User: My target is the Activator of Hsp90 ATPase homologue 1/2-like C-terminal domain-containing protein from unclassified Deltaproteobacteria.

Target sequence: MSLPAADIQSYTLSLTRDFNAPREKVFQAWTDPEILMKWFGPKGVTTESAQIDLKVGGKYQYTLKLPDGQIATHQGEYREIDPPNKLVFTGILDGQGCEGSAGLYAETVITIEFEDMGSSTRLTLTHDFLPTEASKESHAFGWNGSFDCLAEVLA

Starting minibinder, 92 residues: DEERKKEIVDREIEELEELIEKFEEEKDELDIEEIKRYYNFIAYIFAGLFIFAIVYLDDEENREEAKESAAEFNAVMEYIKEVMEEKEKEEQ

Predicted complex (target, then binder):
């Protein structure tokens, strides 16, 4: 009887951030492609297009222009949609320096929970299945940079 | 700051190298799904490292070093893909 294969360690990032907007507006900023394009990505990154099929099993794709002009893609599939409380979706990040094929990447999973704090929203982001401890820190930079831009849009 | 961002990049490269070394040590004992997990993790690290360097490293020398390190892993990705394809043939 053969034993199960050895597991590769994966990592989870958790971030919490308060936004001065009701849950419905914060949820809309994540789900309306016209609003998402205004904020997604840290300063220096521009979202050039966003396609969102907002249903379980629906796909999304954000095309990002990096500061040096290179293109990156953030894409995935929705797994749970509970407006205005929760989103769960897979995430694959692909850049010009990586020639890997679609469908071979291990999907990460992003969970966003929107907690009603009265006139504001507490957003908790959980990013599962990251490949390294260091990737938790690098992704925290990316998400916090995007959250700075989201806060500006919601103001 | 730039020093902290460079340390993240260096640690990511170190963890990537450790993962590749572990793959090399174990590859003959892995099944297809395990090889795919190695491939996918390594590919994700590679893409993330390259993008992080472009977006967050301000020092041109640091940015170019990270981009060069990331580019060197293309050959690793092709190698792992070949190992995976060989395993697929064995399971036919």
């Amino acid at each position: 009887m053969s034993l199960p294969a050895a597991d590769i360690q994966s990592y989870t990032l958790s971030l919490t951030r308060d936004f001065n907007a009701p849950r419905e507006k914060v949820f809309q900023a994540w789900t309306d492609p016209e609003i998402l394009m205004k904020w997604f990505g840290p300063k220096g990154v521009t979202t050039e297009s966003a396609q969102i099929d907002l249903k379980v099993g629906g796909k999304y794709q954000y095309t990002l222009k990096l500061p040096d002009g290179q293109i990156a893609t953030h894409q995935g599939e929705y797994r749970e949609i509970d407006p205005p409380n929760k989103l769960v979706f897979t995430g694959i990040l692909d850049g010009q320096g990586c020639e890997g094929s679609a469908g071979l990447y291990a999907e990460t999973v992003i969970t966003i929970e929107f907690e009603d704090m009265g006139s504001s929203t507490r957003l908790t982001l959980t990013h599962d299945f990251l490949p390294t401890e260091a990737s938790k820190e690098s992704h925290a930079f990316g998400w916090n940079g995007s959250f700075d831009c989201l806060a500006e849009v919601l103001a | 700051d730039e020093e902290r961002k460079k340390e993240i990049v260096d640690r990511e490269i170190e963890e990537l190298e450790e993962l590749i070394e572990k793959f090399e040590e174990e590859k003959d004992e892995l099944d297809i799904e395990e090889i795919k997990r190695y491939y996918n993790f390594i590919a994700y690290i590679f893409a993330g490292l390259f993008i992080f360097a472009i977006v967050y490293l301000d020092d041109e020398e640091n940015r170019e070093e990270a981009k060069e390190s990331a580019a060197e892993f293309n050959a690793v990705m092709e190698y792992i893909k070949e190992v995976m394809e060989e395993k697929e043939k064995e399971e036919q």

How does this design sit?

Advisor: Every structure here is computed, and every verdict on binding comes from a predicted interface rather than a measurement. The binder's first helix lies along target T132 to F141, hydrogen bonding through E12 and E15. Its second helix supplies most of the nonpolar contact: F41 and Y44 meet target P131, I51 meets target L66 and L93, and F52 and Y56 meet target F141. This design is our template until a mutant improves on it.

User: What do E26Y, F41Y and I54V do?

Advisor: They give a predicted loss. In the second helix, Y41 keeps target I8 and P131 but loses S10 and A106, so its added hydroxyl may fit poorly. Binder V54 retains the old contacts, and Y26 has no lasting partner.

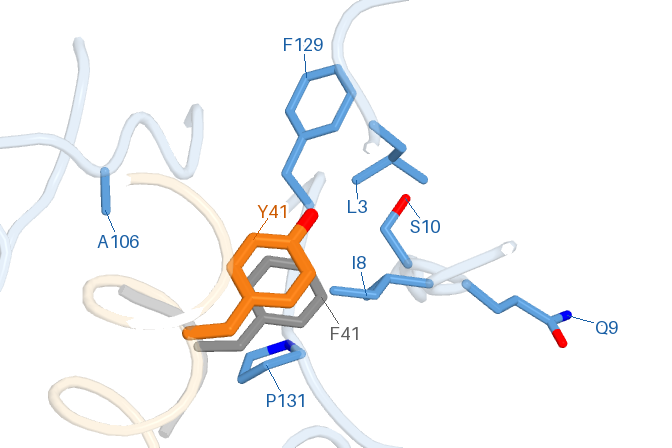
F41Y is shown with the old side chain gray, the new one orange, and target residues including I8, S10, A106 and P131 blue. The close-ups each come from a single predicted structure, whose polar contacts are dashed; only those that persist from model to model count as bonds in the text.

User: How about I8R with R11V?

Advisor: That is a large predicted loss. Binder I8 lies against target E137, S138 and F141. Arginine forms a salt bridge with E137 but leaves S138, and binder K5 loses target F141. V11, like R11, only grazes target A134. Binder position 8 may need nonpolar packing more than a charge pair.

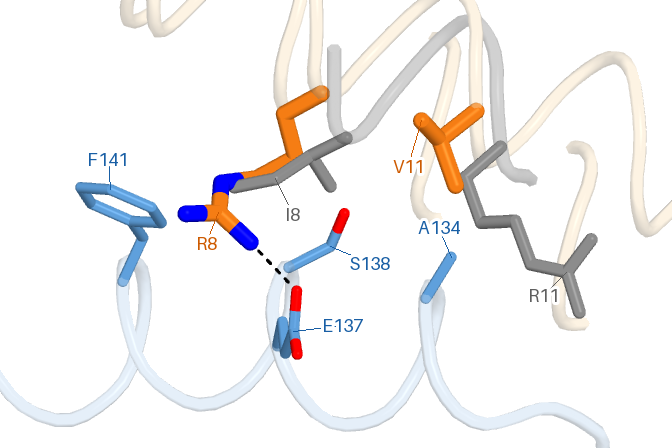
I8R and R11V appear with target A134, E137, S138 and F141.

User: And E34D, Y38H and Y56K?

Advisor: The predicted loss is large. In the template, these second-helix residues touch target A5, I8 and the patch around F141, respectively. The mutant cannot be placed reliably, so there are no new contacts to explain the result.

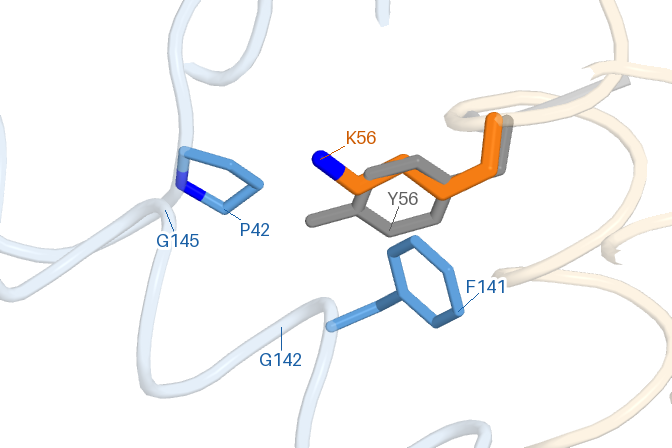
Y56K is drawn with target P42, F141, G142 and G145.

User: What happens with Y38W and Y44N?

Advisor: A loss is predicted. Binder Y44 fits among target T108, L130, P131 and H139, hydrogen bonding to H139. The shorter asparagine trades all that for a bond to the target's A106 backbone, plausibly leaving space unfilled. Binder W38 also moves from target I8 to L3, so either change could contribute.

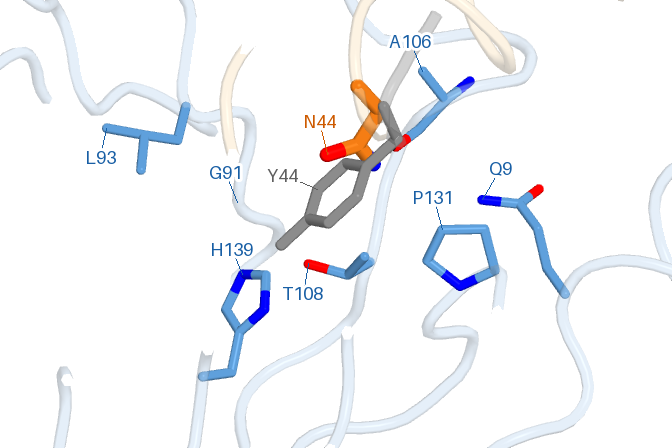
Y44N is shown among target A106, T108, P131 and H139.

User: What about Y38F, F41L and Y56I?

Advisor: This mutant shows a predicted loss. Binder F38 lets go of target I8, and L41 exchanges target S10 and A106 for Q9. Binder I56 still touches target F141 but loses P42, G142 and the backbone hydrogen bond. All three remain hydrophobic, which suggests that shape matters too.

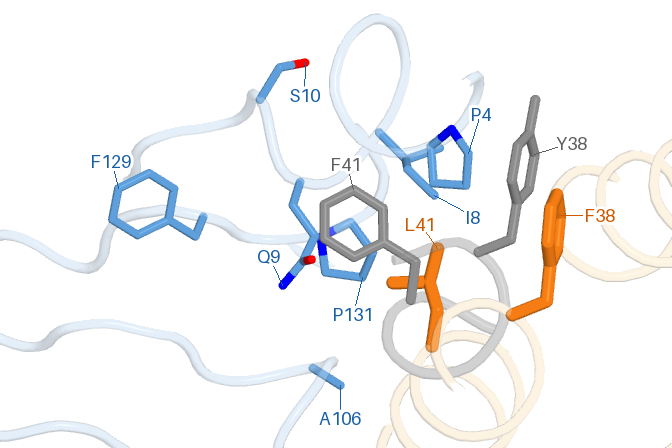
F41L and Y38F appear with target I8, Q9, S10, A106 and P131.

User: How do E12S, E15L and A47I fare?

Advisor: They bring a large predicted loss. The first-helix glutamates hydrogen bond to target T132 and the backbone of E133 to S135. That is the start of a target helix, where exposed amides generally welcome carboxylates. S12 and L15 make none of those bonds. Binder I47 adds contact with target D94 and C98, and the binder shifts position.

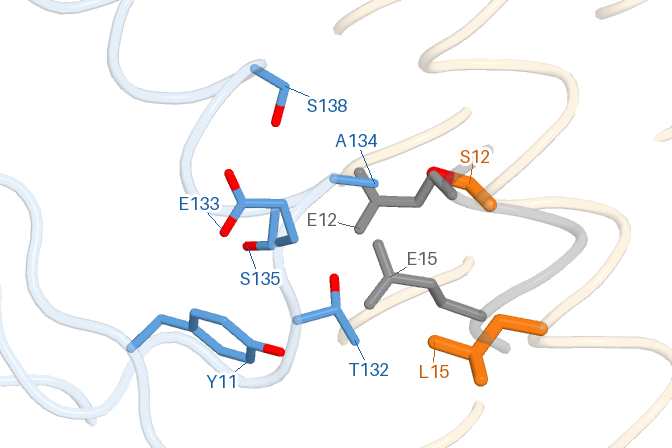
E15L and E12S are drawn beside target T132, E133, A134 and S135.

User: And I8L with R37Y?

Advisor: The pair gives a predicted loss. Binder L8 keeps the isoleucine's partners and adds target A134, while Y37 rests on target I8, which R37 only brushed. These added contacts do not explain the decline.

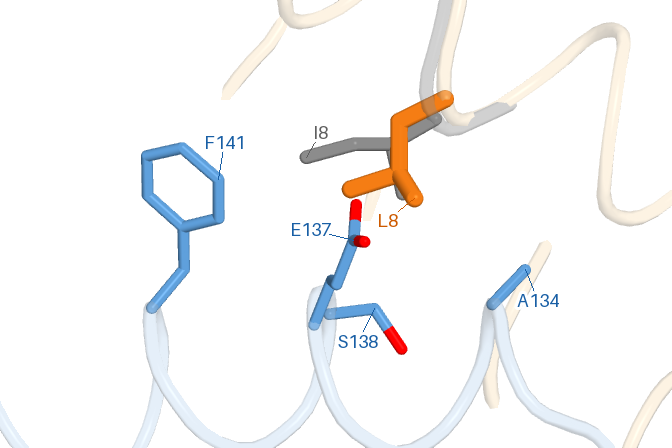
I8L is shown with target A134, E137, S138 and F141.

User: What comes of E12N and I54V?

Advisor: A large predicted loss. Binder N12 bonds to the target's A134 backbone, replacing the glutamate's bonds to T132 and S135, and binder E15 loses target E133. V54 swaps target L66 for P67. A shorter, neutral residue at 12 may suit the target's helix start less well, though its effect is not isolated.

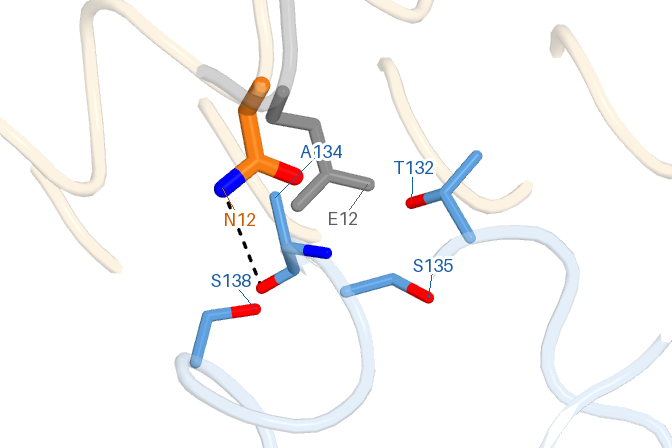
E12N appears with target T132, A134, S135 and S138.

User: What about R11F and E15P?

Advisor: Here too the predicted loss is large. Binder R11 had little contact, whereas E15 bonded to the backbone of target E133 and A134. Proline cannot make those bonds and may distort the first helix, but the mutant's placement is too uncertain to confirm this.

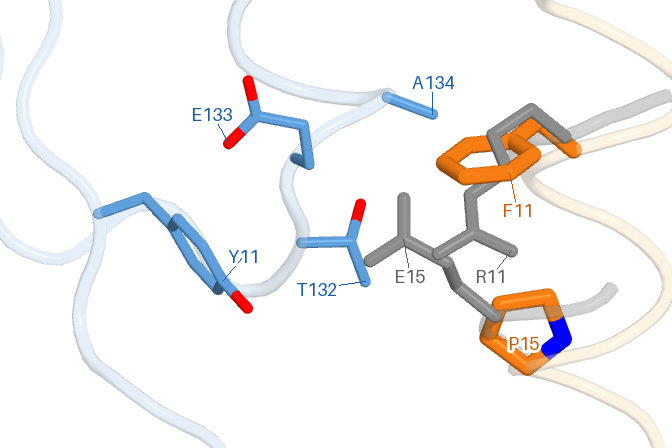
E15P and R11F are drawn with target Y11, T132, E133 and A134.

User: How do Y38N, F41D and K67L compare?

Advisor: They amount to a predicted loss. Binder N38 and D41 both abandon target I8, and D41 keeps only target P131. Removing two rings probably leaves this nonpolar patch poorly covered. Binder position 67, in the third helix, has little contact either way.

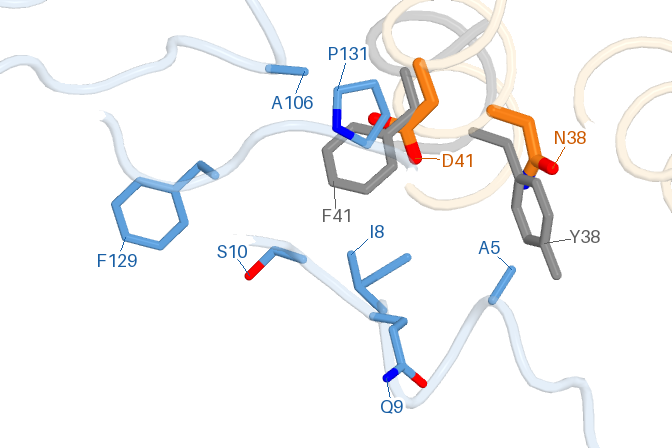
F41D and Y38N are shown with target I8, S10, A106 and P131.

User: And E12I, Y39N and N40E?

Advisor: The result is a predicted loss. Binder E40 stays against target Y105 and A106 and adds L104, while position 39 remains peripheral. Binder I12 retains only target A134, and its side chain cannot hydrogen bond, making it a plausible cause.

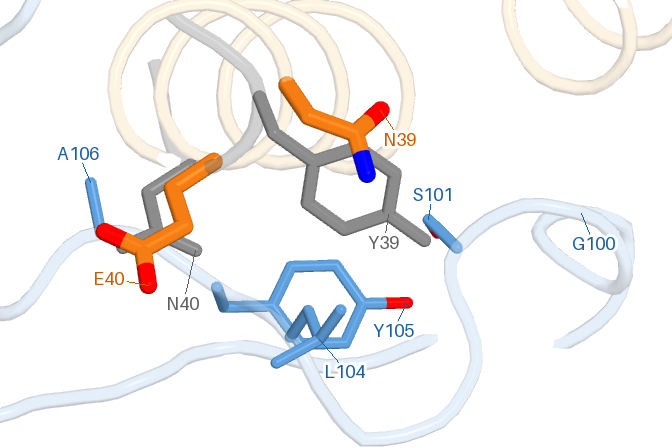
N40E and Y39N appear with target S101, L104, Y105 and A106.

User: What do E34K, Y39M and N74R do?

Advisor: Predicted binding is about unchanged. Binder K34 gives up the glutamate's bond to the target's A5 backbone, while M39 and R74 shed faint contacts with target S101 and E99. That hydrogen bond appears dispensable. The template stays.

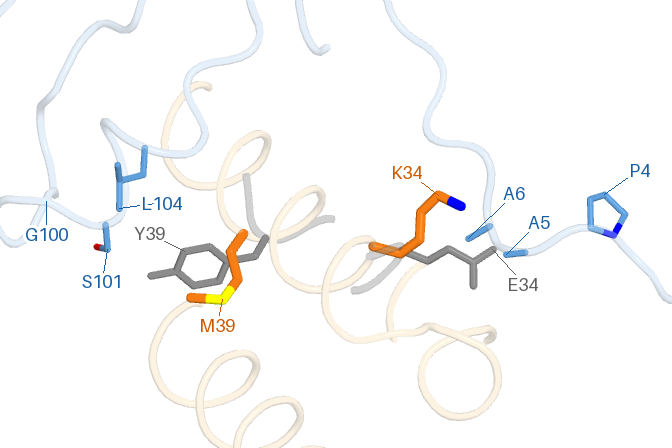
E34K and Y39M are drawn with target A5, A6, S101 and L104.

User: How about R11Q and A47L?

Advisor: They produce a predicted loss. Binder Q11 settles against target A134, and L47 against target L93, D94 and G95, but binder I51 loses target A72. Extra bulk at 47 may disturb the second helix's seating, which would also fit the mutant containing A47I.

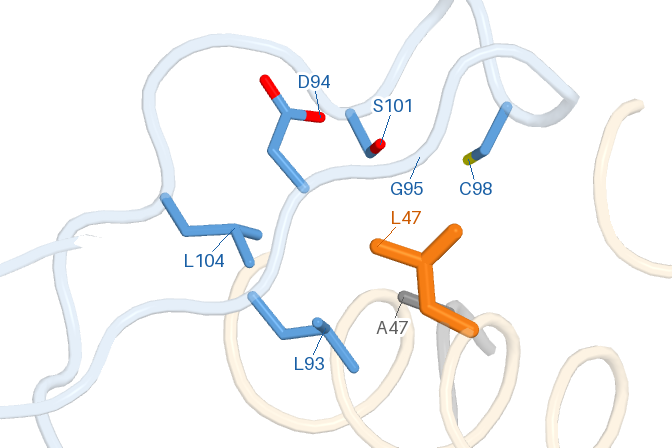
A47L is shown beside target L93, D94, G95 and C98.

User: What happens with E34Q and G48D?

Advisor: They produce a predicted gain. Binder G48 had no stable partner, whereas D48 hydrogen bonds to target S138 and H139. Binder Y44 also picks up target L93, although Q34 loses target A5 and E12 loses its bond to target S135. The likeliest explanation is that aspartate reaches polar groups glycine left unused, but neither change is tested alone. Both enter the template.

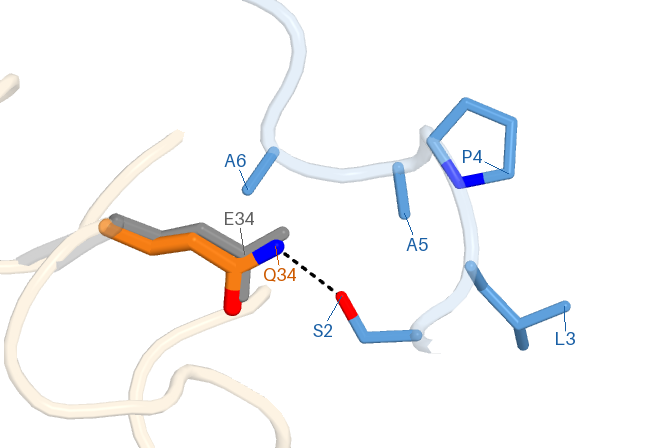
E34Q appears with target P4, A5 and A6.

User: On that template, what about R11K and E12M?

Advisor: A loss is predicted. Binder K11 and M12 both touch target A134, but methionine gives up target T132 and S135, and binder E15 loses target E133. A long side chain without the carboxylate seems insufficient at 12.

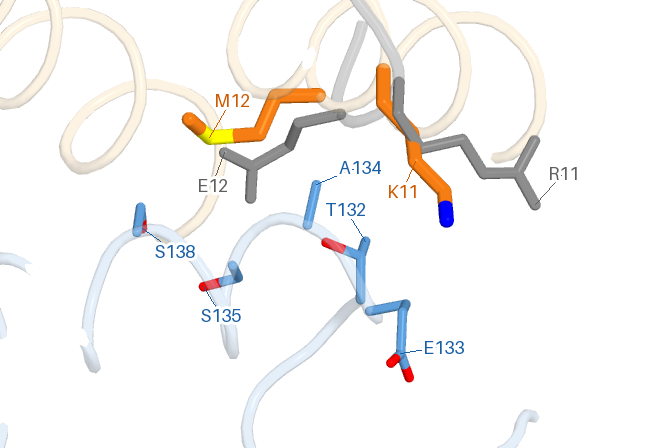
E12M and R11K are drawn with target T132, E133, A134 and S135.

User: And R4Q, E12H and Y56K?

Advisor: That mutant has a large predicted loss. Binder Q4 gains target F141, while H12 bonds to target S138 instead of T132. Binder K56 touches F141 but loses target P42, G142 and the backbone bond. Disturbing both the polar anchor and the aromatic packing may account for the size.

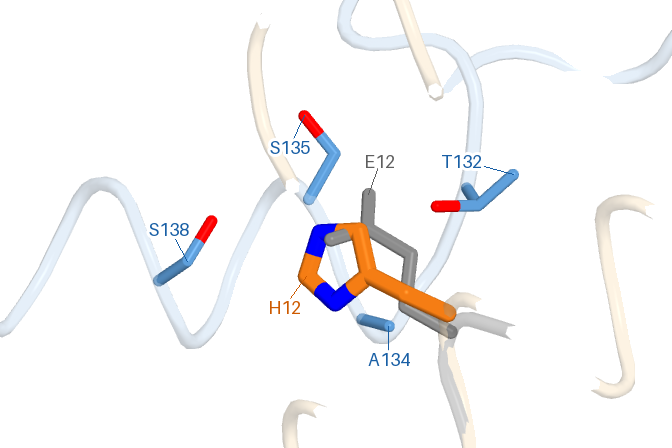
E12H is shown with target T132, A134, S135 and S138.

User: How does I8L fare with F46M?

Advisor: The prediction is roughly level, so the template stays. Binder L8 again adds target A134, and M46 loses the phenylalanine's contact with target C98. Leucine seems tolerated at 8, pointing to R37Y in the earlier loss, although the templates differ.

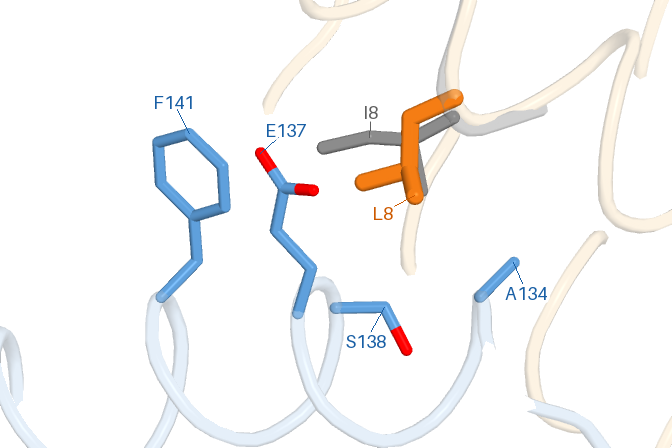
I8L appears beside target A134, E137, S138 and F141.

User: What about K22R, N40A and Y56F?

Advisor: Together they give a predicted gain, and all three join the template. In the first helix, R22 keeps the lysine's bond to the target's D7 backbone and adds one to A5, as its branched guanidinium allows. Binder A40 still meets target Y105 and A106. F56 keeps target P42, F141 and G142 without the tyrosine's hydrogen bond, suggesting that the ring is what counts. Binder Y39 and M84 also gain target L104. The credit cannot be assigned to one change.

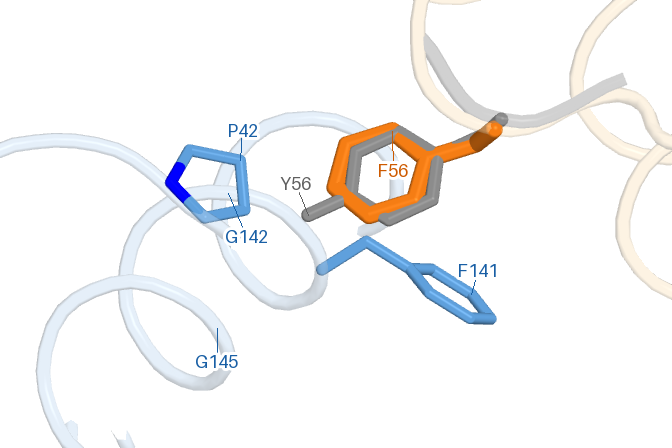
Y56F is drawn with target P42, F141, G142 and G145.

User: Which design is best overall?

Advisor: The one carrying K22R, E34Q, N40A, G48D and Y56F. It shows a large predicted gain over the start, with a confidently modelled interface.

Its sequence is: DEERKKEIVDREIEELEELIERFEEEKDELDIEQIKRYYAFIAYIFADLFIFAIVFLDDEENREEAKESAAEFNAVMEYIKEVMEEKEKEEQ

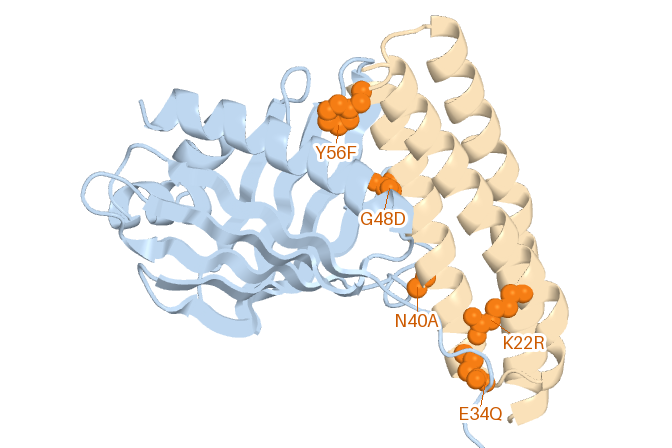
The whole final complex is shown with the target pale blue, the binder pale orange, and side chains that differ from the start as orange spheres.

User: What does this target want from a binder?

Advisor: The changes come in groups, so preferences at single positions are inferences. The predictions favor glutamates at binder 12 and 15, facing target T132 to S135; every mutant replacing either has a predicted loss. They also favor aspartate at binder 48 for target S138 and H139, and arginine at 22 for the target backbone at A5 and D7.

Around those polar anchors, they favor aromatic packing: binder Y38 and F41 on target I8, Y44 between target P131 and H139, and phenylalanine or tyrosine at 56 against target P42 and F141. Binder position 8 suits isoleucine or perhaps leucine, alanine suffices at 40, and 34 tolerates glutamine or lysine.

The predictions argue against arginine at binder 8, proline at 15, extra bulk at 47, and removing the rings at 38, 41, 44 or 56. Added contact alone is a poor guide, since several mutants gain partners and still lose predicted binding.